# An antibody Fv against sperm-specific class P protein 34

Our starting design was an antibody Fv, a heavy and a light variable domain, set against sperm-specific class P protein 34 from Rhabditida, or possibly one domain of it. The structures and binding effects you will meet here were all computed, and none was measured.

The target: MINVDPPTGNYPATGGNSTHNITSESDSRLAFKVKSSNNEHYRVRPVYGFVDAKGKSKLDINRLPGPPKEDKIVIQYAEVPAEETDPMAPFKAGAQQGEIIVKLIAA

The starting design: VH: EVQLQQSGPELVKPGASVKVSCKASGYRSTIGNIYWVKQNHGESLEWIAYIKSFNGEAFYNQKFQGKATVTLDKSSSTAFMHLNSLTSEDSAVYYCARLIFDGSFWGQGTLVTVSA VL: QAVVTQESALTTSPGETVTLTCRSSTGTITTDYMPNWVQEKPDHLFSGLIGVLNERAPGVPARFSGSLTGDKAVLTITGAQTEDEAIYFCALRTPKFAVFGGGTKLTVL

Backbone model:
Amino acid sequence: MINVDPPTGNYPATGGNSTHNITSESDSRLAFKVKSSNNEHYRVRPVYGFVDAKGKSKLDINRLPGPPKEDKIVIQYAEVPAEETDPMAPFKAGAQQGEIIVKLIAA
Amino acid sequence: EVQLQQSGPELVKPGASVKVSCKASGYRSTIGNIYWVKQNHGESLEWIAYIKSFNGEAFYNQKFQGKATVTLDKSSSTAFMHLNSLTSEDSAVYYCARLIFDGSFWGQGTLVTVSA
Amino acid sequence: QAVVTQESALTTSPGETVTLTCRSSTGTITTDYMPNWVQEKPDHLFSGLIGVLNERAPGVPARFSGSLTGDKAVLTITGAQTEDEAIYFCALRTPKFAVFGGGTKLTVL
């Protein structure tokens, strides 16, 4: 279980940035993976990462210039052991346990 | 690679109950959120129930309220579906599945045959 | 509860582009319904093809693509192959429920 704050990204169509906190309610350490519905106009950092049990992690989103549009990112997550060093590992194995959607609005 | 392994076929009489299991294996044997699906005679699919792995909260298709009960045991990485008061209309193949952003994973199916 | 409608059957030929559609009785299919596409081949072999945000599953050929067009979800097979003969299901879901379409039987002659 994760939450994202702010829960939406708002940008000028000409470009902009936002920073979001991924907050975990899990008693387990999580890995996460970020996907965008519009890879042409959005860059995310990081694409893969970890969030500690009951912790926070930052997600930066950069909007490139383009036409006004509503898009989304999807953040998938999976429990990982404390010793896991590769945040891609659970996703390569298909072990995703859940996901959350963040709307991206460019006007 | 995560896989879903279902319990074997069941042949039962009308009025009986069955419990179908769905065990996840692979990365840490982690079980995710599980959908239960009935494949009807004409090959149509009906959603039965959905159970969240985080807290065990279950949601049911209204058609299956009172018929199906789903549970999840995180320690064994196994989800269960209990079907009660079986009739010939319950004869079908039952699947567990994970519907995720990269597609879906399906169990192999459990044939339930209700015969007098 | 929503009713999801698909073509019952379609016929195509190898190399042709075929479009399968999926409609909801509740209105326009948006990404909030998280549409998925599933292929069933003989012996009840289910394979997830297209996930949420029209993401193609690992190992699925590039000829399969998903989209939202008008009020519906669409699966397009660009350059159909004989092995694409199968039943294709559209599934819509929210965090609490799922609904399947009746499935489209695709014949490739």

Numbering runs sequentially along each chain, with no antibody scheme. Heavy CDR-H1 lay against a largely nonpolar target patch of V80, P81, A89, P90, A93 and A95. CDR-H3 reached the target's Q76, Q96, E99, K33 and K35, while the light chain lay beside target K35, K72 and I101.

Each variant was compared with the parent sequence, the best design up to that point, and its swaps were kept only if predicted binding improved.

## The light-chain loops

We began with light R93->K, where the arginine formed a salt bridge with target E99. The predicted hold on the target was neither tighter nor looser. Lysine kept the bridge, so either positive side chain seemed to serve, although light T31 and D32 lost polar contacts with target K72.

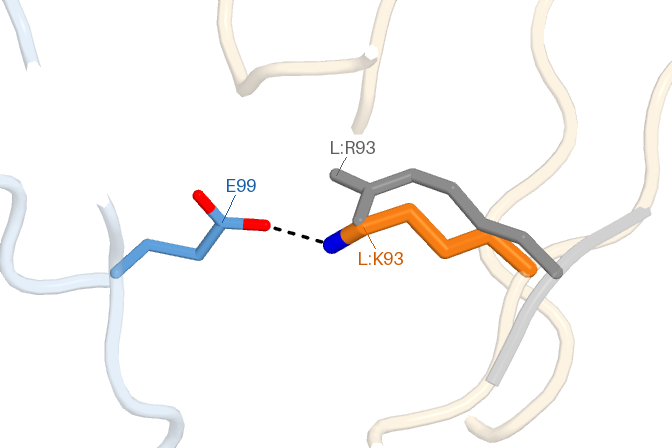
Light R93->K beside target E99, with the old side chain gray, the new one orange and target residues blue, as in all the close-ups. The close-ups each come from a single predicted structure, whose polar contacts are dashed; only those that persist from model to model count as bonds in the text.

Next came light T28->A, at a CDR-L1 threonine with no steady target contact. With this swap, binding was expected to persist about unchanged. Alanine made no contact either, which suggested that the position mattered little.

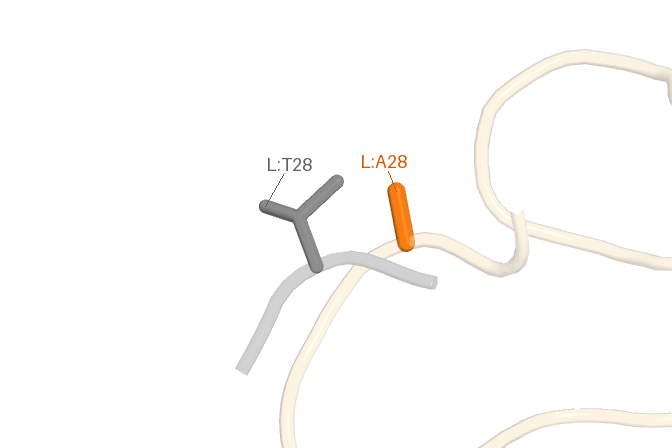
Light T28->A, with no target residue close enough to draw.

## CDR-H3 and the loops around it

Heavy F101->T replaced a CDR-H3 ring that rested on target V74, Q76 and E99. This variant brought a large gain in predicted affinity and became the parent sequence. Threonine still touched Q76, and added hydrogen bonds to Q96 and E99 plus a backbone bond to Q96. A small hydroxyl side chain probably suited these polar neighbours better than a bulky ring.

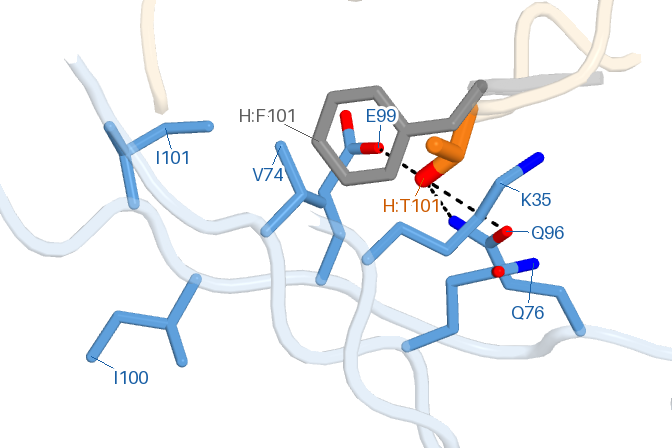
Heavy F101->T among target V74, Q76, Q96 and E99.

In CDR-L2, light L53->K changed a leucine nestled against target K35, S37, K72 and V74. The predicted hold was far looser. No reliable bound arrangement emerged, so we could only infer the cause: a positive charge between two target lysines, where leucine had offered neutral packing.

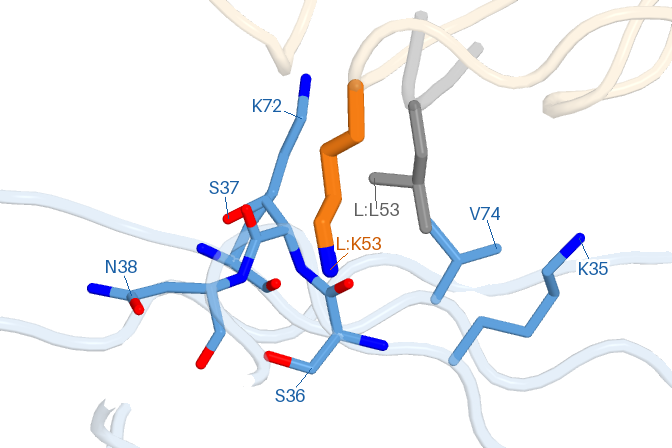
Light L53->K laid onto the earlier pose, near target K35, S37, K72 and V74.

Heavy I100->S altered an isoleucine that leaned on target Q96. With serine there, the modelled grip weakened. Serine only grazed Q76, Q96 and E99, and neighbouring heavy T101 lost its hydrogen bonds to Q96. Isoleucine's shape may have been holding the loop in register.

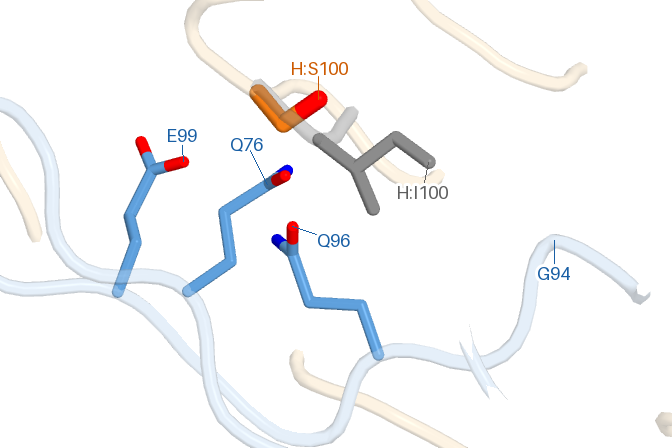
Heavy I100->S near target Q76, Q96 and E99.

Heavy R28->V removed a CDR-H1 arginine that lay against target P81. Predicted affinity came out about level. Valine found no steady partner, so that contact had apparently been worth little.

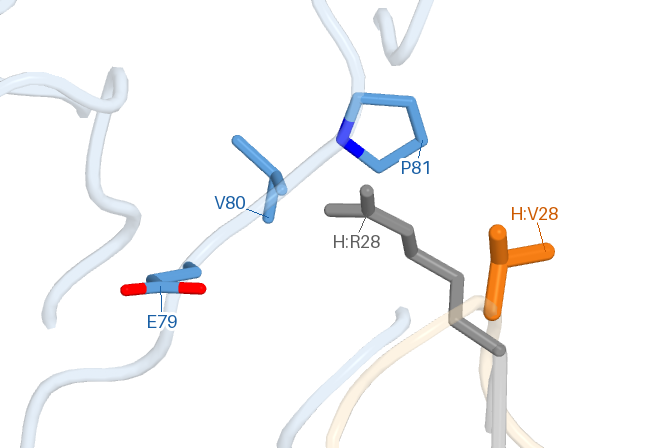
Heavy R28->V near target E79, V80 and P81.

The next variant combined heavy Y27->I, F54->V and T101->H with light L53->H. Heavy Y27 had covered the nonpolar patch and hydrogen-bonded to target E84, and heavy F54 had touched target M1 and S26. Heavy T101 had bonded to target Q96 and E99, and light L53 had sat by target K35 and K72. The computed hold was much looser. The complex could not be placed with confidence, and with several contacts disturbed together, no single swap could be blamed.

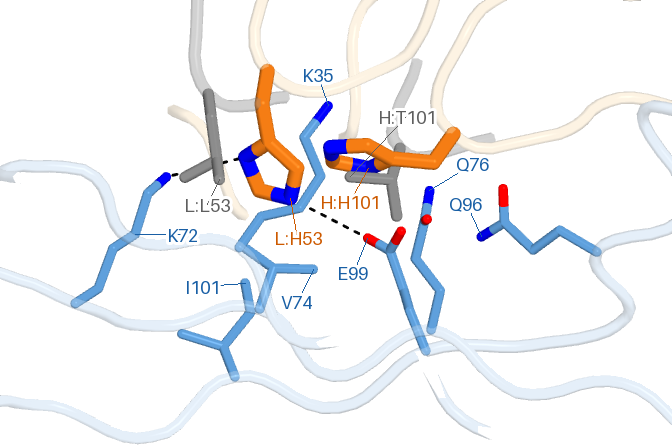
Heavy T101->H and light L53->H near target K35, K72, Q96 and E99.

## CDR-H1 and CDR-H2

Heavy S53->L changed a CDR-H2 serine that just brushed target Q97. With this swap, binding was predicted to weaken sharply. There was no trustworthy pose to inspect, but leucine may have been too bulky for the space beside that glutamine.

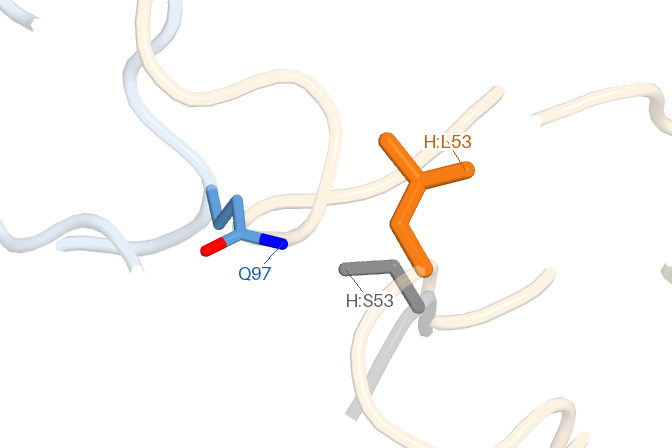
Heavy S53->L laid onto the earlier pose, beside target Q97.

Heavy S29->Y changed a CDR-H1 serine with no lasting target contact. The variant gained predicted affinity and became the parent sequence. Tyrosine spread over target V80, P81, A89, P90, A93 and A95 and hydrogen-bonded to E84, taking over part of heavy Y27's role. Heavy R28 now bridged to target E84, and heavy T30 bonded to target E79. A ring with a hydroxyl tip seemed well matched to a nonpolar patch with an acid at its rim.

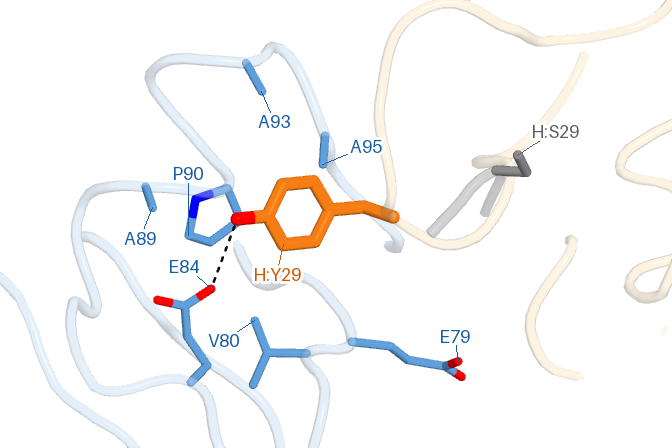
Heavy S29->Y, the old binder laid onto the new pose, near target V80, E84, A89, P90, A93 and A95.

Heavy K52->R exchanged a CDR-H2 lysine that had no regular target partner. The modelled hold stayed about the same. Arginine only skimmed target M1, presumably too lightly to matter.

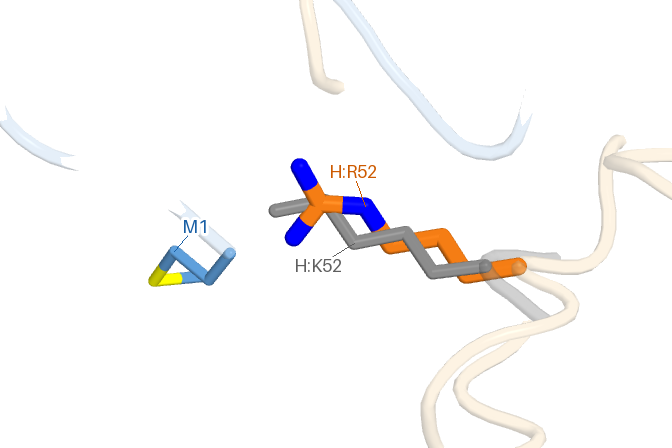
Heavy K52->R near target M1.

Then came heavy R28->Y, Y29->W, G32->Y and R98->D together. Heavy R28 had bridged to target E84, and Y29 had covered the patch. Heavy G32 had grazed target Q96 and Q97, and R98 had bonded to the backbone of target G94. Binding was expected to weaken greatly, and no dependable pose was found. Crowding in CDR-H1 or the charge reversal might have been responsible, but we could not separate them.

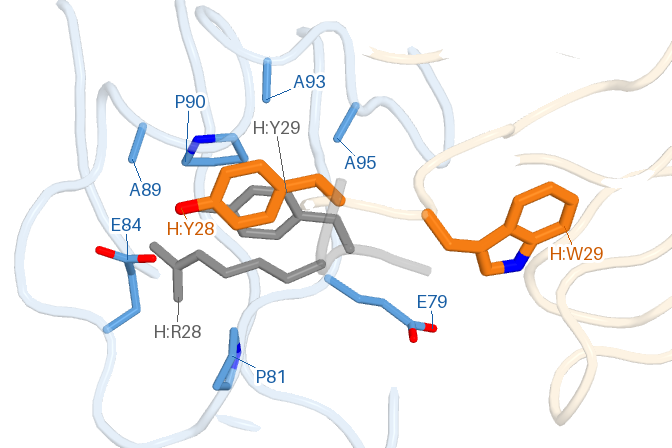
Heavy Y29->W and R28->Y laid onto the earlier pose, near target P81, E84, A89 and P90.

## The central loops and their neighbours

Another variant joined heavy F54->L, L99->F and D102->E with light F97->Y. Heavy F54 had touched target M1, and heavy D102 had bridged to target K35 and bonded to Q76. Heavy L99 and light F97 had no steady target contact. Predicted affinity rose, and all four swaps entered the parent sequence.

Heavy L54 now lay on target Y77 and Q97, heavy E102 kept the aspartate's partners, and the other two remained out of contact. Heavy T30 gained a backbone hydrogen bond to target Q97. This variant alone could not tell us which swap helped.

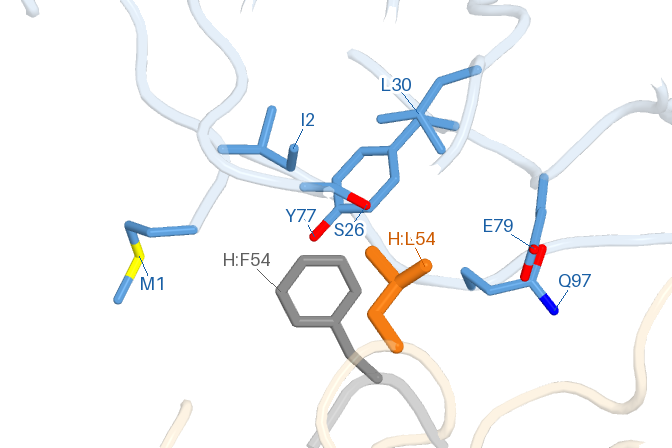
Heavy F54->L near target M1, S26, Y77 and Q97.

Light D32->R changed a CDR-L1 aspartate that by then only skirted target K72 and I101. The predicted hold was far looser. Arginine merely grazed I101, while heavy T30 and I31 lost backbone bonds to target Q97, and heavy T101 its bond to target E99. Repulsion from K72 may have shifted the whole binder.

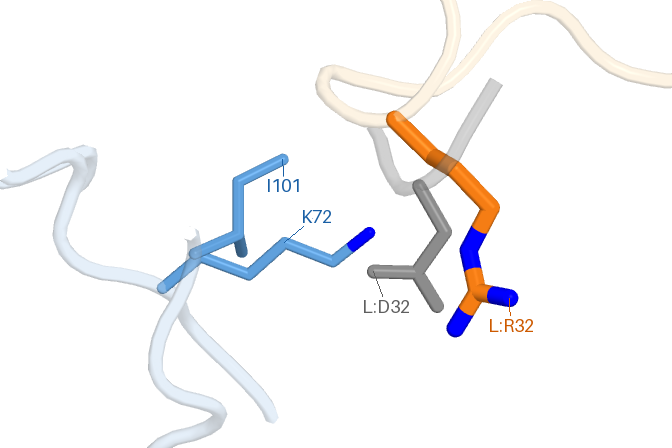
Light D32->R near target K72 and I101.

Heavy F99->L restored the original leucine where phenylalanine had no steady target contact. With this reversal, binding was predicted to weaken. Leucine made no contact either, so direct contacts did not explain the result. Heavy T30 and I31 lost their backbone bonds to target Q97, suggesting that the phenylalanine supported the loops from within.

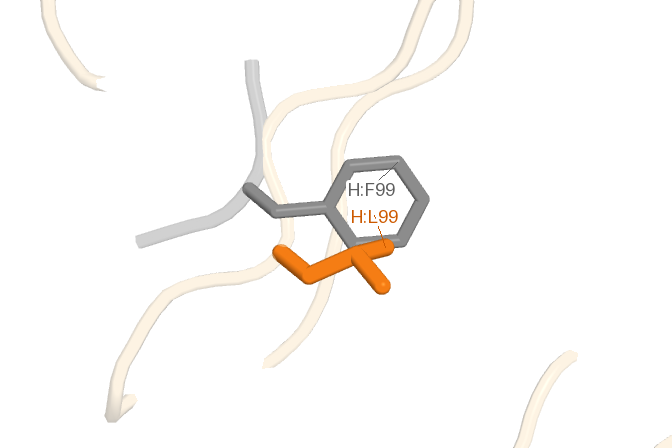
Heavy F99->L, with no target residue near enough to show.

Heavy T101->K replaced the threonine that hydrogen-bonded to target Q96 and E99. The variant suffered a large loss of predicted affinity, and its placement was uncertain. Although E99 offered an opposite charge, lysine was probably too long, and target K35 was near. Together with the phenylalanine result, this pointed to a site for something small and polar.

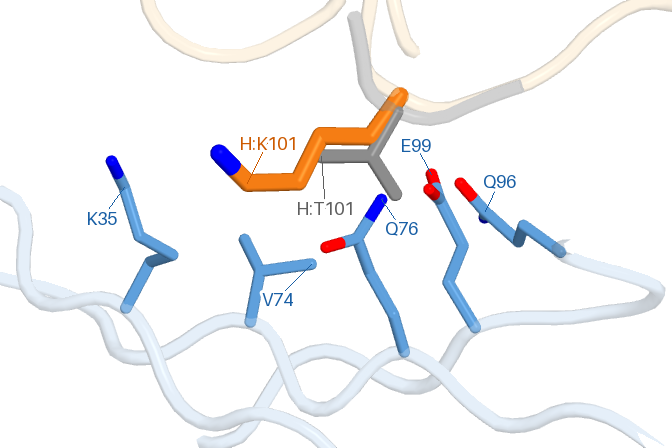
Heavy T101->K near target K35, Q76, Q96 and E99.

Heavy S53->D changed a serine that now hydrogen-bonded to target Q97. The computed hold was looser. Aspartate kept that bond but brought its negative charge close to target E79, and heavy R28 and Y29 lost their links to target E84. Taken with the leucine variant, the site seemed to prefer a small, uncharged residue.

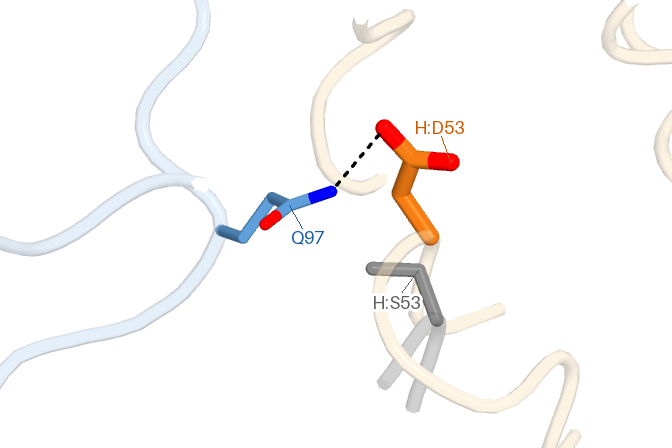
Heavy S53->D beside target Q97.

Heavy Y29->S took away the tyrosine that covered the nonpolar patch and bonded to target E84. With serine restored, modelled binding weakened greatly. Serine made no steady contact, and heavy R28 and T30 lost their hold on target E84 and E79. The tyrosine apparently anchored its neighbours too.

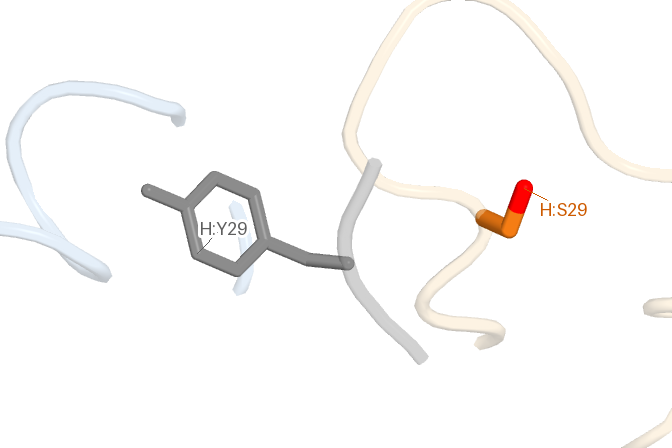
Heavy Y29->S, the old binder laid onto the new pose, with no target residue in drawing range.

Heavy I100->F changed the isoleucine resting on target Q96. Predicted affinity fell. Phenylalanine also rested on Q96, so the contacts left the loss unexplained. Since serine had fared worse as well, a medium-sized, branched side chain may have fitted best.

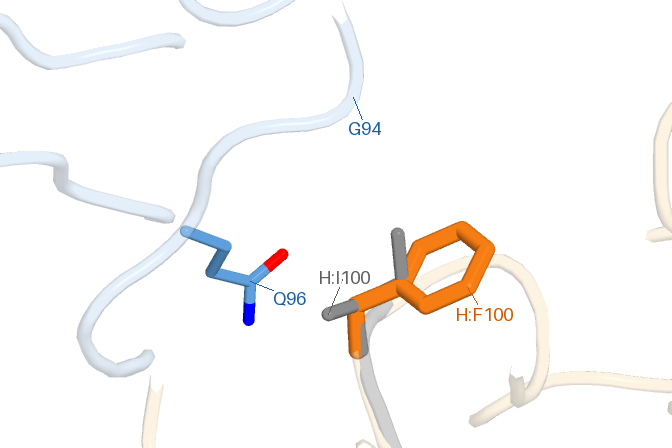
Heavy I100->F near target G94 and Q96.

## What the target wanted

The best design carried heavy S29->Y, F54->L, L99->F, F101->T and D102->E, with light F97->Y. It was predicted to bind far better than the start, with a confidently modelled interface.

Its sequence: VH: EVQLQQSGPELVKPGASVKVSCKASGYRYTIGNIYWVKQNHGESLEWIAYIKSLNGEAFYNQKFQGKATVTLDKSSSTAFMHLNSLTSEDSAVYYCARFITEGSFWGQGTLVTVSA VL: QAVVTQESALTTSPGETVTLTCRSSTGTITTDYMPNWVQEKPDHLFSGLIGVLNERAPGVPARFSGSLTGDKAVLTITGAQTEDEAIYFCALRTPKYAVFGGGTKLTVL

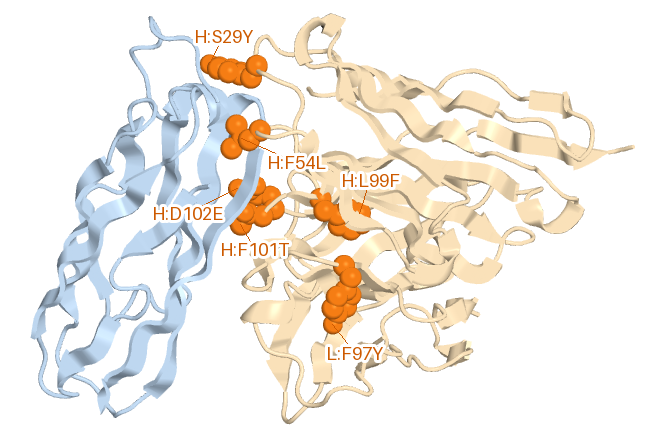
The whole final complex, target pale blue and binder pale orange, with side chains that differ from the start as orange spheres.

The predictions favored tyrosine at heavy 29, covering the target's nonpolar patch and reaching E84. Around target Q96, Q97 and E99, they favored small, neutral hydrogen-bonding residues, threonine at heavy 101 and serine at heavy 53. Isoleucine suited heavy 100, and phenylalanine at heavy 99 appeared to help from behind the interface.

Leucine at light 53 packed against target K35 and V74. Charges were paired, with acids at heavy 102 and light 55 facing target K35, heavy K74 facing target E79, and arginine or lysine at light 93 facing target E99.

The predictions argued against positive charge at light 32 or 53 near the target's lysines, an acid at heavy 53 near target E79, and large side chains at heavy 53 or 101.